The target was an EndoU domain-containing protein from *Bacillus cereus*, and the sequence used may be only one domain of it. The EndoU family is known for enzymes that cut RNA.

Target sequence: MRRNRLIGFELEIKVLQVCEVNPENGVYRAKVKVGDQVKGAPSTFFPNDWSRTEVLKAIEEAYGNARFQAGSSNAYIGVTSNGMKIRMFLTPNRKIILAFPIYKR

The binding site combined three surfaces. The first was greasy, formed by Ile7, Phe9, Leu11, Phe89, Ile97, Leu98 and Phe100. The second was basic, with Arg5, Arg29, Lys39 and Arg87. The third was small and polar, running from Gln69 to Asn74. The binder was a nanobody, a single antibody domain that recognizes its target mainly through three loops, CDR1 to CDR3. Residues are numbered sequentially along each chain.

Starting binder: QVKLEESGGGLVQAGGSLRLSCAASGSDFGDYIMGWFRQAPGKEREFVADILVYYGTTYYADSVKGRFTIYRDNYKNTVYLQMNSLKPEDTAVYYCNAKDPESFEPYWGQGTQVTVSS

Modelled complex:
């Protein structure tokens, strides 16, 4: 089944310009184009040198401890064992439709 | 920076319908969470509905489920709230809201009055 959701590298997001990289963990922010529209604020991505398997593992790990984010309708934050915070947006059936790391520093 | 402009409010009898519009401009629109909050006199602003615009996923407050529908028109950078089966308790100023899903920093419109008479 195809998944049409944003996971830093798998969706119709095109990176236009890398803006910042966290040197400790490789999480980066970049100016992006979503479909045909340039986004006004940078988006945050998992480290560029991570494999698809590493990204999915991190998301699954964070999902296992994810807590609802107050003030949202469907946002959750979870944490990997290495301390990476990941924000996820879920459907009512708890399917992940969008996930990205939270940029620190 | 996103600028939000609401329209479509007014006076309507109970059981009637209105459609609110929120036009966004000034930047990209596609990955924002957009939605509607409302505030009745003397009460706190409360969530009504939102949509994760690029993905089309919608959420509703329990008090409006089945009566209100939020949807988008990507060609016009506009989000709509179709309000059916209106009740006097729906009377409020309705505010369009947009949030970047990463910062959650909210942008607000100036609001549009909806008044439902019995």
């Amino acid at each position: 089944m195809r998944r049409n959701r944003l996971i830093g590298f798998e969706l119709e997001i095109k990176v236009l310009q890398v803006c910042e990289v966290n040197p400790e963990n490789g999480v980066y922010r970049a100016k992006v184009k979503v479909g045909d529209q340039v986004k006004g604020a940078p988006s945050t991505f998992f480290p560029n040198d991570w494999s698809r398997t590493e990204v999915l593992k991190a998301i699954e790990e964070a999902y296992g401890n994810a807590r609802f984010q107050a003030g949202s309708s469907n946002a959750y934050i979870g944490v990997t064992s290495n301390g990476m915070k990941i924000r996820m947006f879920l459907t009512p059936n708890r399917k992940i439709i969008l996930a990205f790391p939270i940029y620190k520093r | 920076q996103v600028k939000l402009e609401e329209s479509g409010g007014g006076l309507v009898q109970a059981g009637g319908s209105l459609r609110l519009s929120c036009a966004a401009s000034g930047s990209d629109f596609g990955d924002y969470i957009m939605g509607w909050f409302r505030q009745a006199p003397g009460k706190e602003r409360e969530f009504v509905a939102d949509i994760l615009v690029y993905y089309g996923t919608t959420y509703y407050a329990d008090s409006v489920k089945g009566r209100f529908t939020i949807y988008r028109d990507n060609y016009k950078n506009t989000v709509y709230l179709q309000m059916n089966s209106l009740k006097p308790e729906d009377t409020a100023v309705y505010y369009c809201n947009a949030k970047d899903p990463e910062s959650f920093e909210p942008y607000w419109g100036q609001g549009t009055q909806v008044t439902v008479s019995s």

In the starting model, the binder's Glu102 (CDR3) paired with the target's Arg29 and its Asp31 (CDR1) with Lys39. Ile33, Leu52, Pro101 and Phe104 lay against Phe89, while Tyr55 and Tyr59 (both CDR2) reached the greasy and polar surfaces. No binder described here was made or tested; the structures and the effects on binding are all computed. Each design altered the baseline, meaning the best-ranked design up to that point.

Design 1: Y55M

Should the binder carry Y55M, its affinity for the target was predicted to fall. Tyr55, in CDR2, had rested on the target's Leu6 and Leu98. The model found no dependable position for Met55. Methionine is greasy but has no aromatic ring, and the loss of that ring may have mattered. The baseline was unchanged.

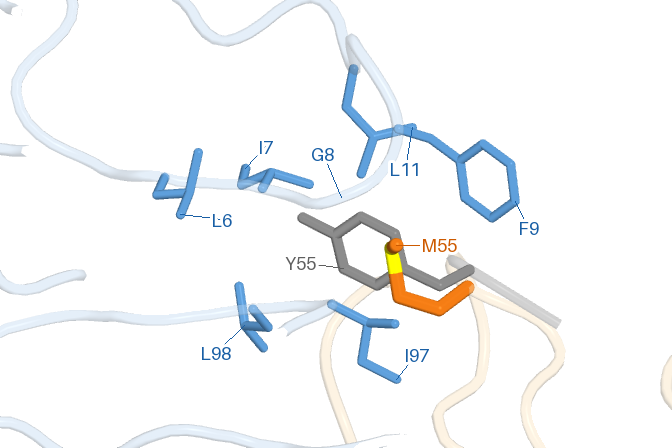
Y55M near the target's Leu6 and Leu98, with the old side chain in gray, the new one in orange and the target's residues in blue. Dashes in these pictures mark polar contacts in a single prediction; some don't hold up in repeat predictions, and the text doesn't count them.

Design 2: I33F

I33F was predicted to be detrimental to binding, relative to the baseline. Ile33, in CDR1, had packed against the target's Phe89, but Phe33 could not be placed reliably. Both side chains are greasy, so polarity was not the issue; the position may simply have suited isoleucine's compact, branched shape. The starting binder remained the baseline.

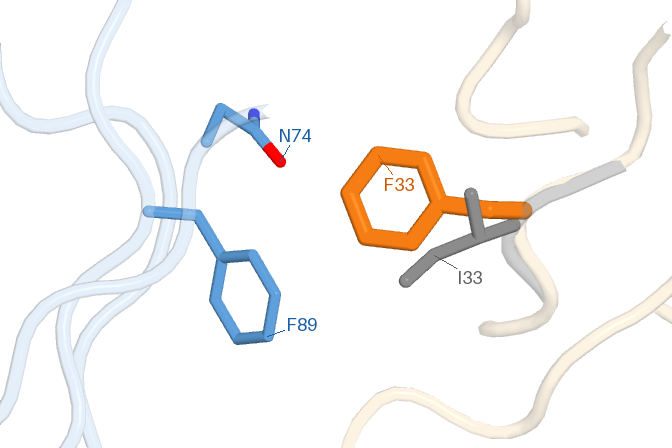
I33F beside the target's Phe89 and Asn74.

Design 3: Y55M and E102W

Y55M with E102W: a worse binder, by prediction. Glu102, in CDR3, had formed a salt bridge with the target's Arg29, and its side chain had hydrogen-bonded to Thr44. Neither new residue settled into a trustworthy position. Tryptophan carries no negative charge, so it could not replace the salt bridge, which probably hurt. Y55M had already scored poorly alone, however, so the share due to E102W stayed open. Neither substitution was kept.

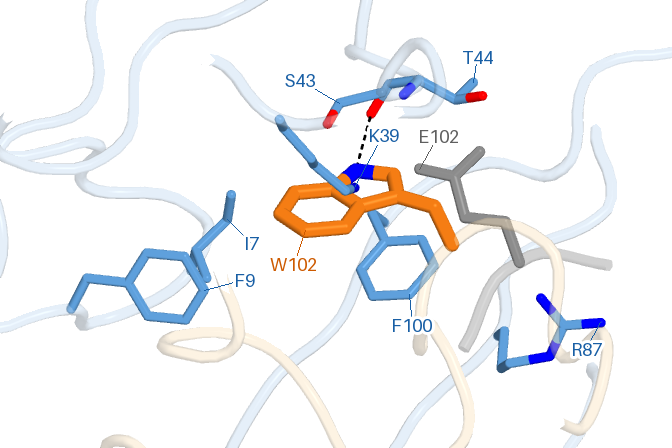
E102W near the target's Ser43, Thr44, Arg87 and Phe100.

Design 4: I33L, Y59F and S103T

Should the binder carry I33L, Y59F and S103T together, its affinity was expected to fall. Ile33 had packed on the target's Phe89. Tyr59, in CDR2, had touched Ser73, Asn74 and Pro92 and hydrogen-bonded to Asn74 and to the backbone of Leu90. Ser103 had made only slight contact with Arg87. None of the replacements was placed with confidence. Phenylalanine lacks tyrosine's hydroxyl, so losing those hydrogen bonds may have contributed, but the three effects could not be separated. The baseline stood.

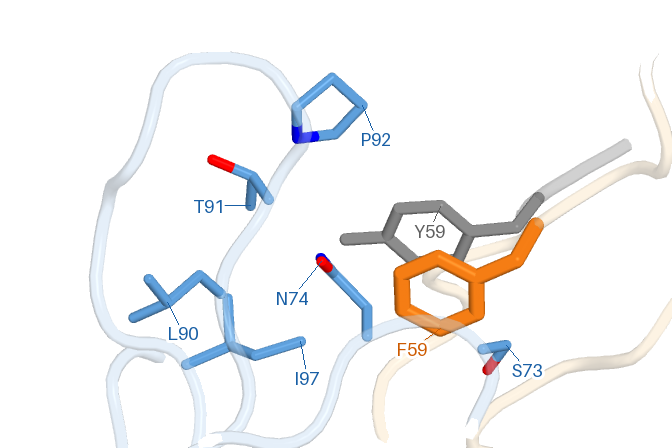
Y59F near the target's Ser73, Asn74, Leu90 and Pro92.

Design 5: Y59T and P101I

Y59T with P101I was predicted to be beneficial for binding, relative to the baseline. Thr59 kept only the contact with the target's Ser73, giving up both of tyrosine's hydrogen bonds. In CDR3, Ile101 kept its backbone hydrogen bond to Arg87 and its packing on Phe89, and added Phe100. The binder also shifted on the target, losing Asp100's salt bridge with Lys39 while Tyr54 gained contact with that lysine. Isoleucine's larger greasy surface may have helped, though the pair was never split. Both substitutions entered the new baseline.

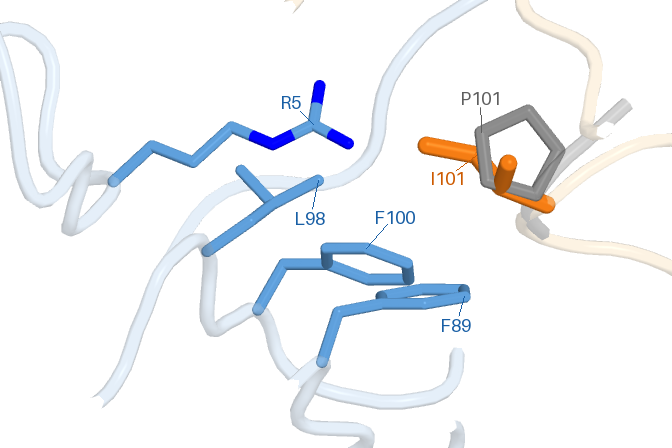
P101I beside the target's Phe89 and Phe100.

Design 6: F29Y, D31G and Y55N

F29Y, D31G and Y55N: a much worse binder, by prediction. Phe29 had made no lasting contact, and Tyr29 only grazed the target's Gln37. Asp31 had held Lys39 through a salt bridge, which Gly31 could not form. Tyr55, which in the shifted pose packed on Ile7, Phe9, Leu11 and Leu98, gave way to an asparagine that scarcely met Ile97. Losing a charge partner and a large aromatic side chain plausibly explains the drop, without dividing the blame. All three were dropped.

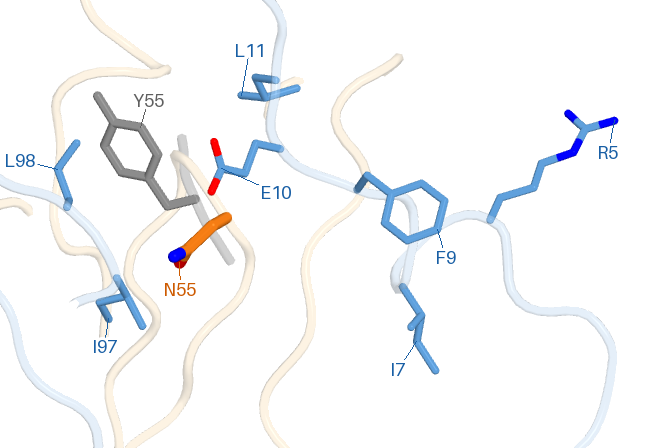
Y55N near the target's Ile7, Phe9, Leu11 and Leu98.

Design 7: K99R

Should the binder carry K99R, its affinity was predicted to rise strongly. Lys99, in CDR3, had hydrogen-bonded through its side chain to the backbone of the target's Gly71, and Arg99 did the same. Phe104 lost its contact with Ser72. The listed contacts therefore do not explain so large a gain. Arginine keeps the positive charge and offers more hydrogen-bonding groups, which may be part of it. Arg99 joined the baseline.

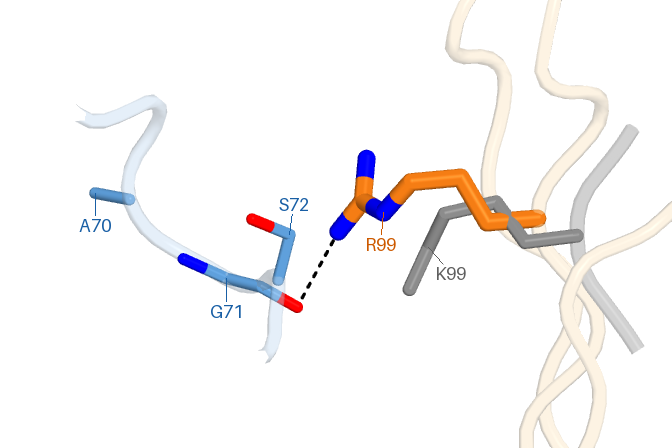
K99R near the target's Ala70, Gly71 and Ser72.

Design 8: Y55V and R99I

Y55V with R99I was predicted to be strongly detrimental to binding, relative to the baseline. Tyr55 had packed on the target's Leu11 and Leu98 and hydrogen-bonded to Lys39; Val55 touched only Phe9. Ile99 lay against Ser72 and lost the hydrogen bond to Gly71. Each replacement removed hydrogen-bonding ability, a likely but shared cause. The baseline kept Tyr55 and Arg99.

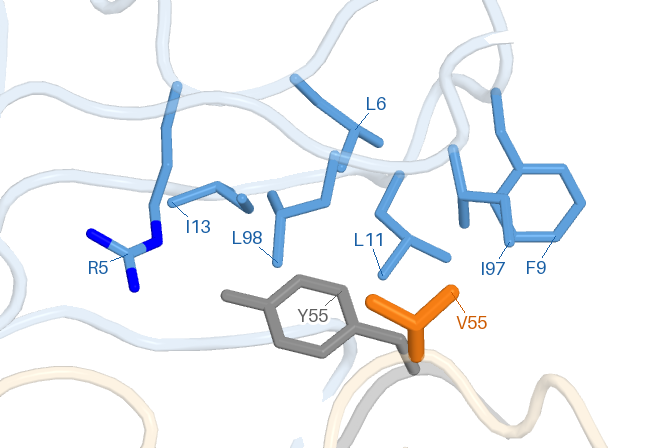
Y55V near the target's Phe9, Leu11 and Leu98.

Design 9: E102Y and F104Q

E102Y with F104Q: a much worse binder, by prediction. Glu102 had by now formed salt bridges with both Arg5 and Arg29 of the target. Tyr102 kept the backbone hydrogen bond to Arg87 and packed on Ser43, Thr44 and Phe100, but the salt bridges were gone. Gln104 retained only Arg87 of the three residues Phe104 had covered, losing Gln69 and Ala75. The missing negative charge probably counted, though F104Q may have done as much harm. The baseline held.

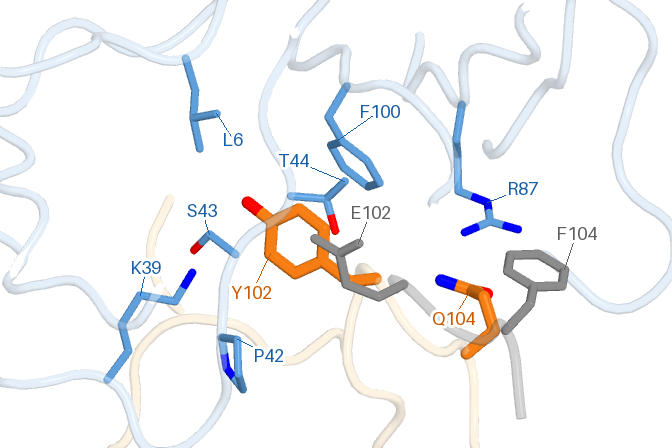
E102Y and F104Q near the target's Ser43, Thr44, Arg87 and Phe100.

Design 10: T59S and F104V

Should the binder carry T59S and F104V, its affinity was expected to fall sharply. Thr59 had only brushed the target's Ser73 and Asn74, whereas Phe104 had packed on Gln69, Ala75 and Arg87. Neither new side chain was positioned reliably. Valine is much smaller than phenylalanine and may have left that surface poorly covered, but this design alone could not assign the loss. Neither substitution was adopted.

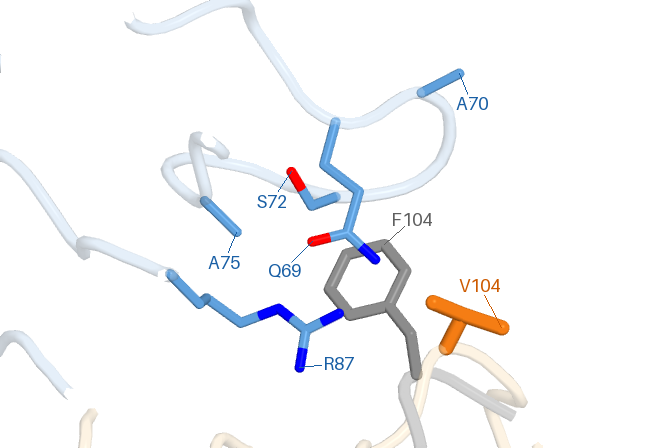
F104V near the target's Gln69, Ala75 and Arg87.

Design 11: Y54W, T57S and I101V

Y54W, T57S and I101V were together predicted to be beneficial for binding, relative to the baseline. Trp54, in CDR2, kept the target's Gln37 and Lys39 and added Val34, while losing a hydrogen bond to the backbone of Gly40. Ser57 kept Ile97 but not Phe9, and Val101 preserved every contact of Ile101. Nearby, Phe29 gained a backbone-to-backbone hydrogen bond with Gly40. Tryptophan's broad aromatic surface may have helped, but the three were not tried apart. All three were carried forward.

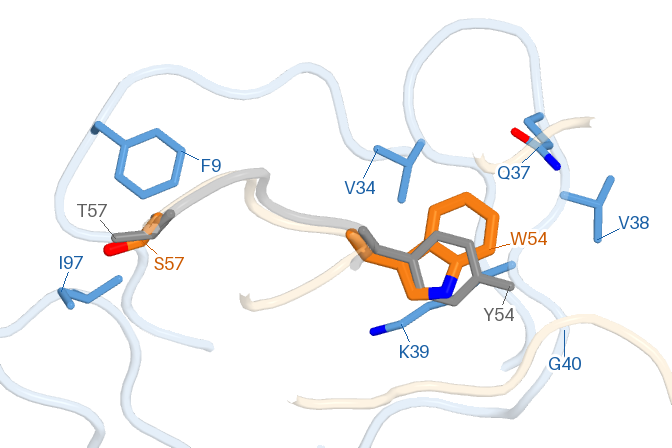
Y54W and T57S near the target's Val34, Gln37, Lys39 and Ile97.

Design 12: F104G

F104G: a much worse binder, by prediction. Here the substitution stood alone. Phe104 had packed on the target's Gln69, Ala75 and Arg87; Gly104 made only faint contact there. The binder also shifted, losing Asp50's hydrogen bond to Ser73. With no side chain, glycine probably left a gap that the new contacts elsewhere did not offset. Phe104 stayed in the baseline.

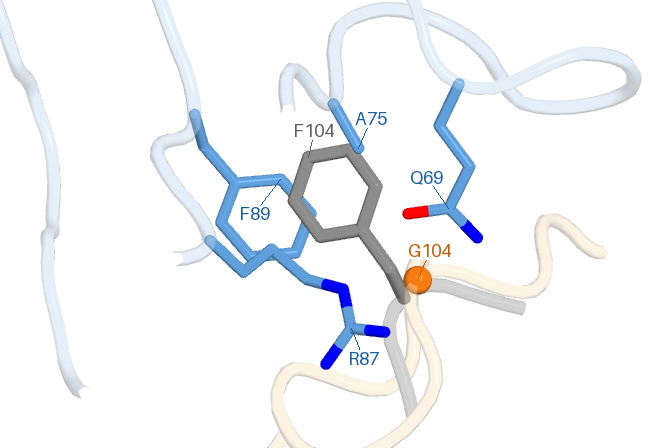
F104G near the target's Gln69, Ala75, Arg87 and Phe89, with the old binder laid onto the new pose.

Design 13: F29T and D31Q

Should the binder carry F29T and D31Q, its affinity was predicted to fall sharply. Thr29 lost the backbone hydrogen bond to the target's Gly40. Gln31, similar in polarity to aspartate but uncharged, barely met Lys39 and formed no salt bridge. Tyr55 lost its hydrogen bond to the same lysine. The lost charge is a reasonable suspect, with F29T a possible partner. The baseline was unchanged.

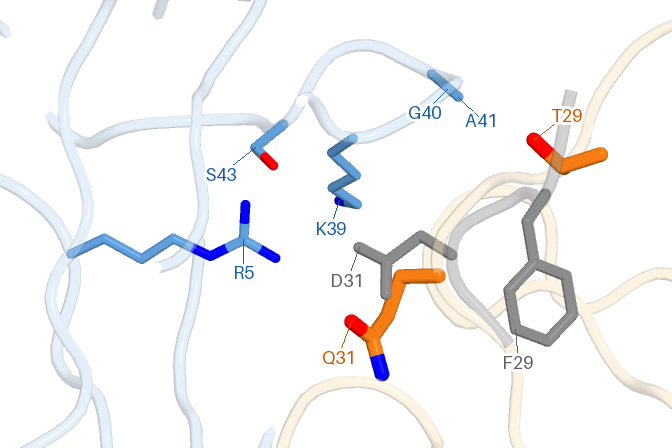
F29T and D31Q near the target's Lys39 and Gly40.

Design 14: S57R

S57R was predicted to be neutral for binding, relative to the baseline. Ser57 had touched the target's Ile97. Arg57 kept that contact and added Phe9, while Trp54 gained Val38. The extra contacts brought no expected benefit, perhaps because a charged side chain gains little from greasy neighbors. Ser57 was retained.

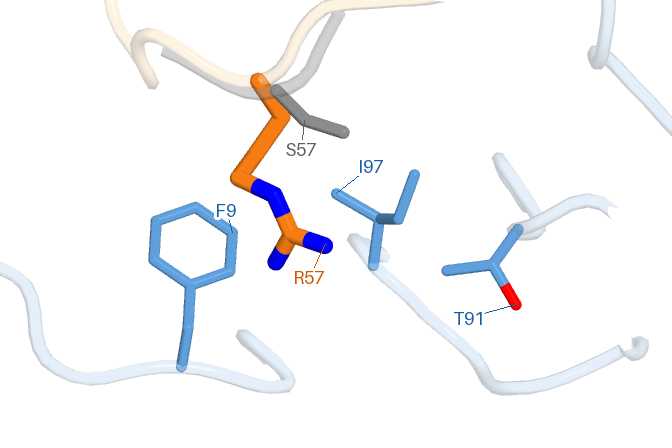
S57R near the target's Phe9 and Ile97.

Design 15: Y55M

Y55M, now tried on the improved baseline: a much worse binder, by prediction. Tyr55 had packed on the target's Ile7, Phe9, Leu11 and Leu98 and hydrogen-bonded to Lys39. Met55 was left with Leu11 and Ile97. It could supply neither the ring nor the hydroxyl, a likely reason for the loss. Tyr55 remained.

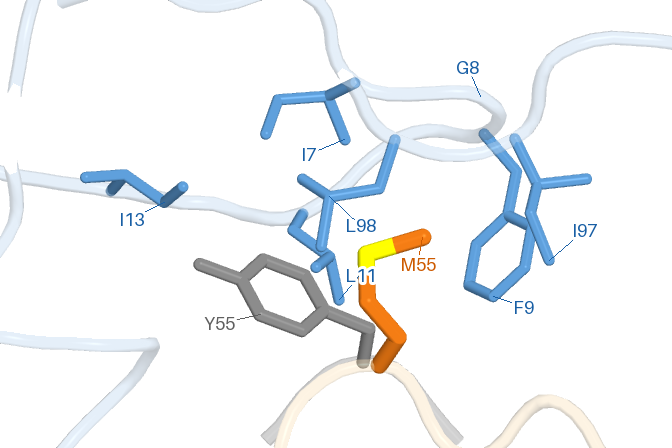
Y55M near the target's Ile7, Phe9, Leu11, Ile97 and Leu98.

Design 16: I33Y, S103D and F104L

Should the binder carry I33Y, S103D and F104L, its affinity was expected to fall sharply. Tyr33 kept the target's Phe89 and gained a hydrogen bond to the target's Asn74. Asp103, like Ser103, only skimmed Arg87. Leu104 kept Gln69 and Arg87 but lost Ala75. Leucine is smaller than phenylalanine and not aromatic, which may have cost more than Tyr33 gained, though the blend hides each share. None was kept.

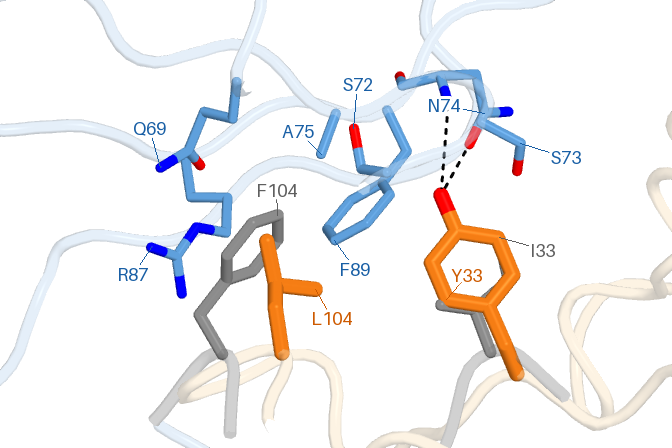
I33Y and F104L near the target's Gln69, Asn74, Ala75, Arg87 and Phe89.

Design 17: Y55D and F104I

Y55D with F104I was predicted to be strongly detrimental to binding, relative to the baseline. Two aromatic anchors were replaced at once, and neither Asp55 nor Ile104 took up a dependable position. A charged aspartate probably suited the greasy patch around the target's Ile7, Phe9, Leu11 and Leu98 badly, but the loss belonged to the pair. The baseline stood.

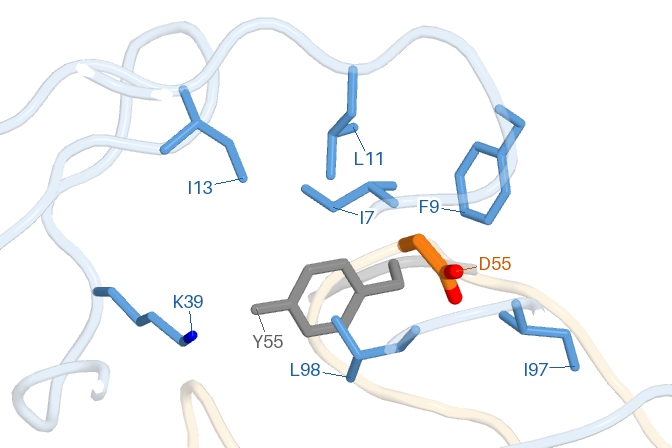
Y55D near the target's Ile7, Phe9, Leu11 and Leu98, with the variant laid onto the earlier design's pose.

Design 18: I33F and Y55V

I33F with Y55V: a worse binder, by prediction. Phe33 kept the target's Phe89 and added Ser72, while Val55 retained only Phe9 and lost the hydrogen bond to Lys39. Valine's small side chain probably covered too little of the patch, though I33F may have contributed. Both were rejected.

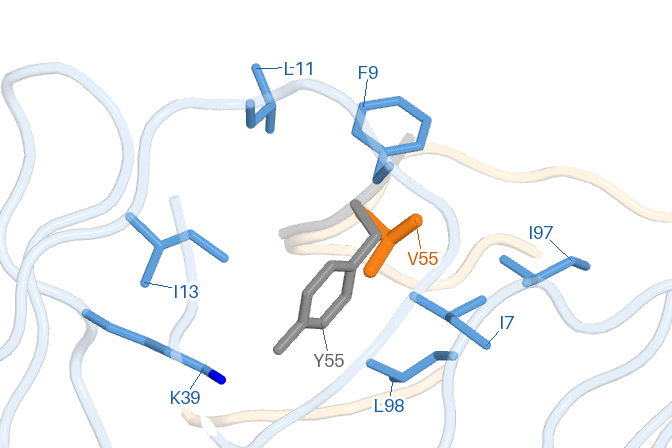
Y55V near the target's Ile7, Phe9, Leu11, Lys39 and Leu98.

Design 19: W54G, S57V and T59Y

Should the binder carry W54G, S57V and T59Y, its affinity was predicted to fall sharply. Gly54 abandoned the target's Val34, Gln37 and Lys39. Val57 kept Ile97 and added Phe9. Tyr59 recovered hydrogen bonds to Asn74 and to the backbone of Leu90, with wide packing around them. Those gains did not rescue the design. Removing tryptophan's whole side chain may have been the main cost, though this was not isolated. The baseline survived.

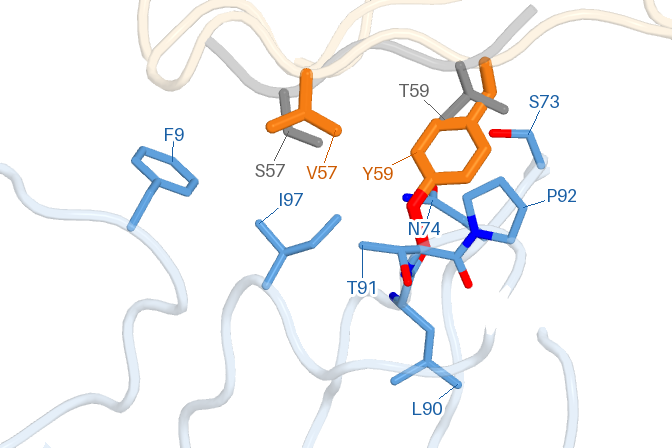
S57V and T59Y near the target's Phe9, Ser73, Asn74, Leu90 and Ile97.

The best design

The best design was the baseline set by Design 11. It differed from the start by Y54W, T57S, Y59T, K99R and P101V, and its predicted affinity was far higher.

Final binder: QVKLEESGGGLVQAGGSLRLSCAASGSDFGDYIMGWFRQAPGKEREFVADILVWYGSTTYADSVKGRFTIYRDNYKNTVYLQMNSLKPEDTAVYYCNARDVESFEPYWGQGTQVTVSS

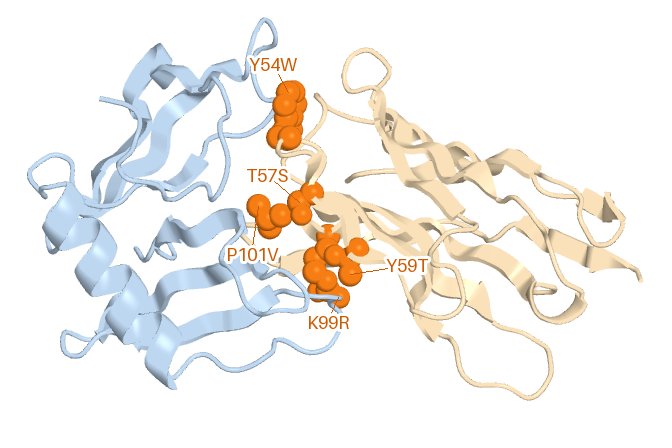
The whole final complex, with the target in pale blue, the binder in pale orange and the side chains that differ from the start as orange spheres.

What this target wants from a binder

The predictions favor a large aromatic residue at two positions. Phe104 should cover the target's Gln69, Ala75 and Arg87: glycine failed there alone, and glutamine, valine, leucine and isoleucine failed in combinations. Tyr55 should fill the greasy patch and reach Lys39: methionine failed alone twice, and asparagine, valine and aspartate failed in company.

They also favor matching the basic surface with acids, Glu102 toward Arg5 and Arg29 and Asp31 toward Lys39. Uncharged replacements appeared only in losing designs, always alongside other substitutions. At position 99, arginine clearly outperformed lysine, although the contacts do not show why.

Ile33 is best left alone, since phenylalanine lost by itself. Trp54, Thr59 and a compact greasy residue at 101, isoleucine or valine, came in with winning groups, so their separate worth is unproven. Position 57 appears tolerant: arginine there changed nothing noticeable. Finally, added contacts are a poor guide by themselves, as Designs 14 and 19 showed; the predictions favor protecting the aromatic and charged anchors first.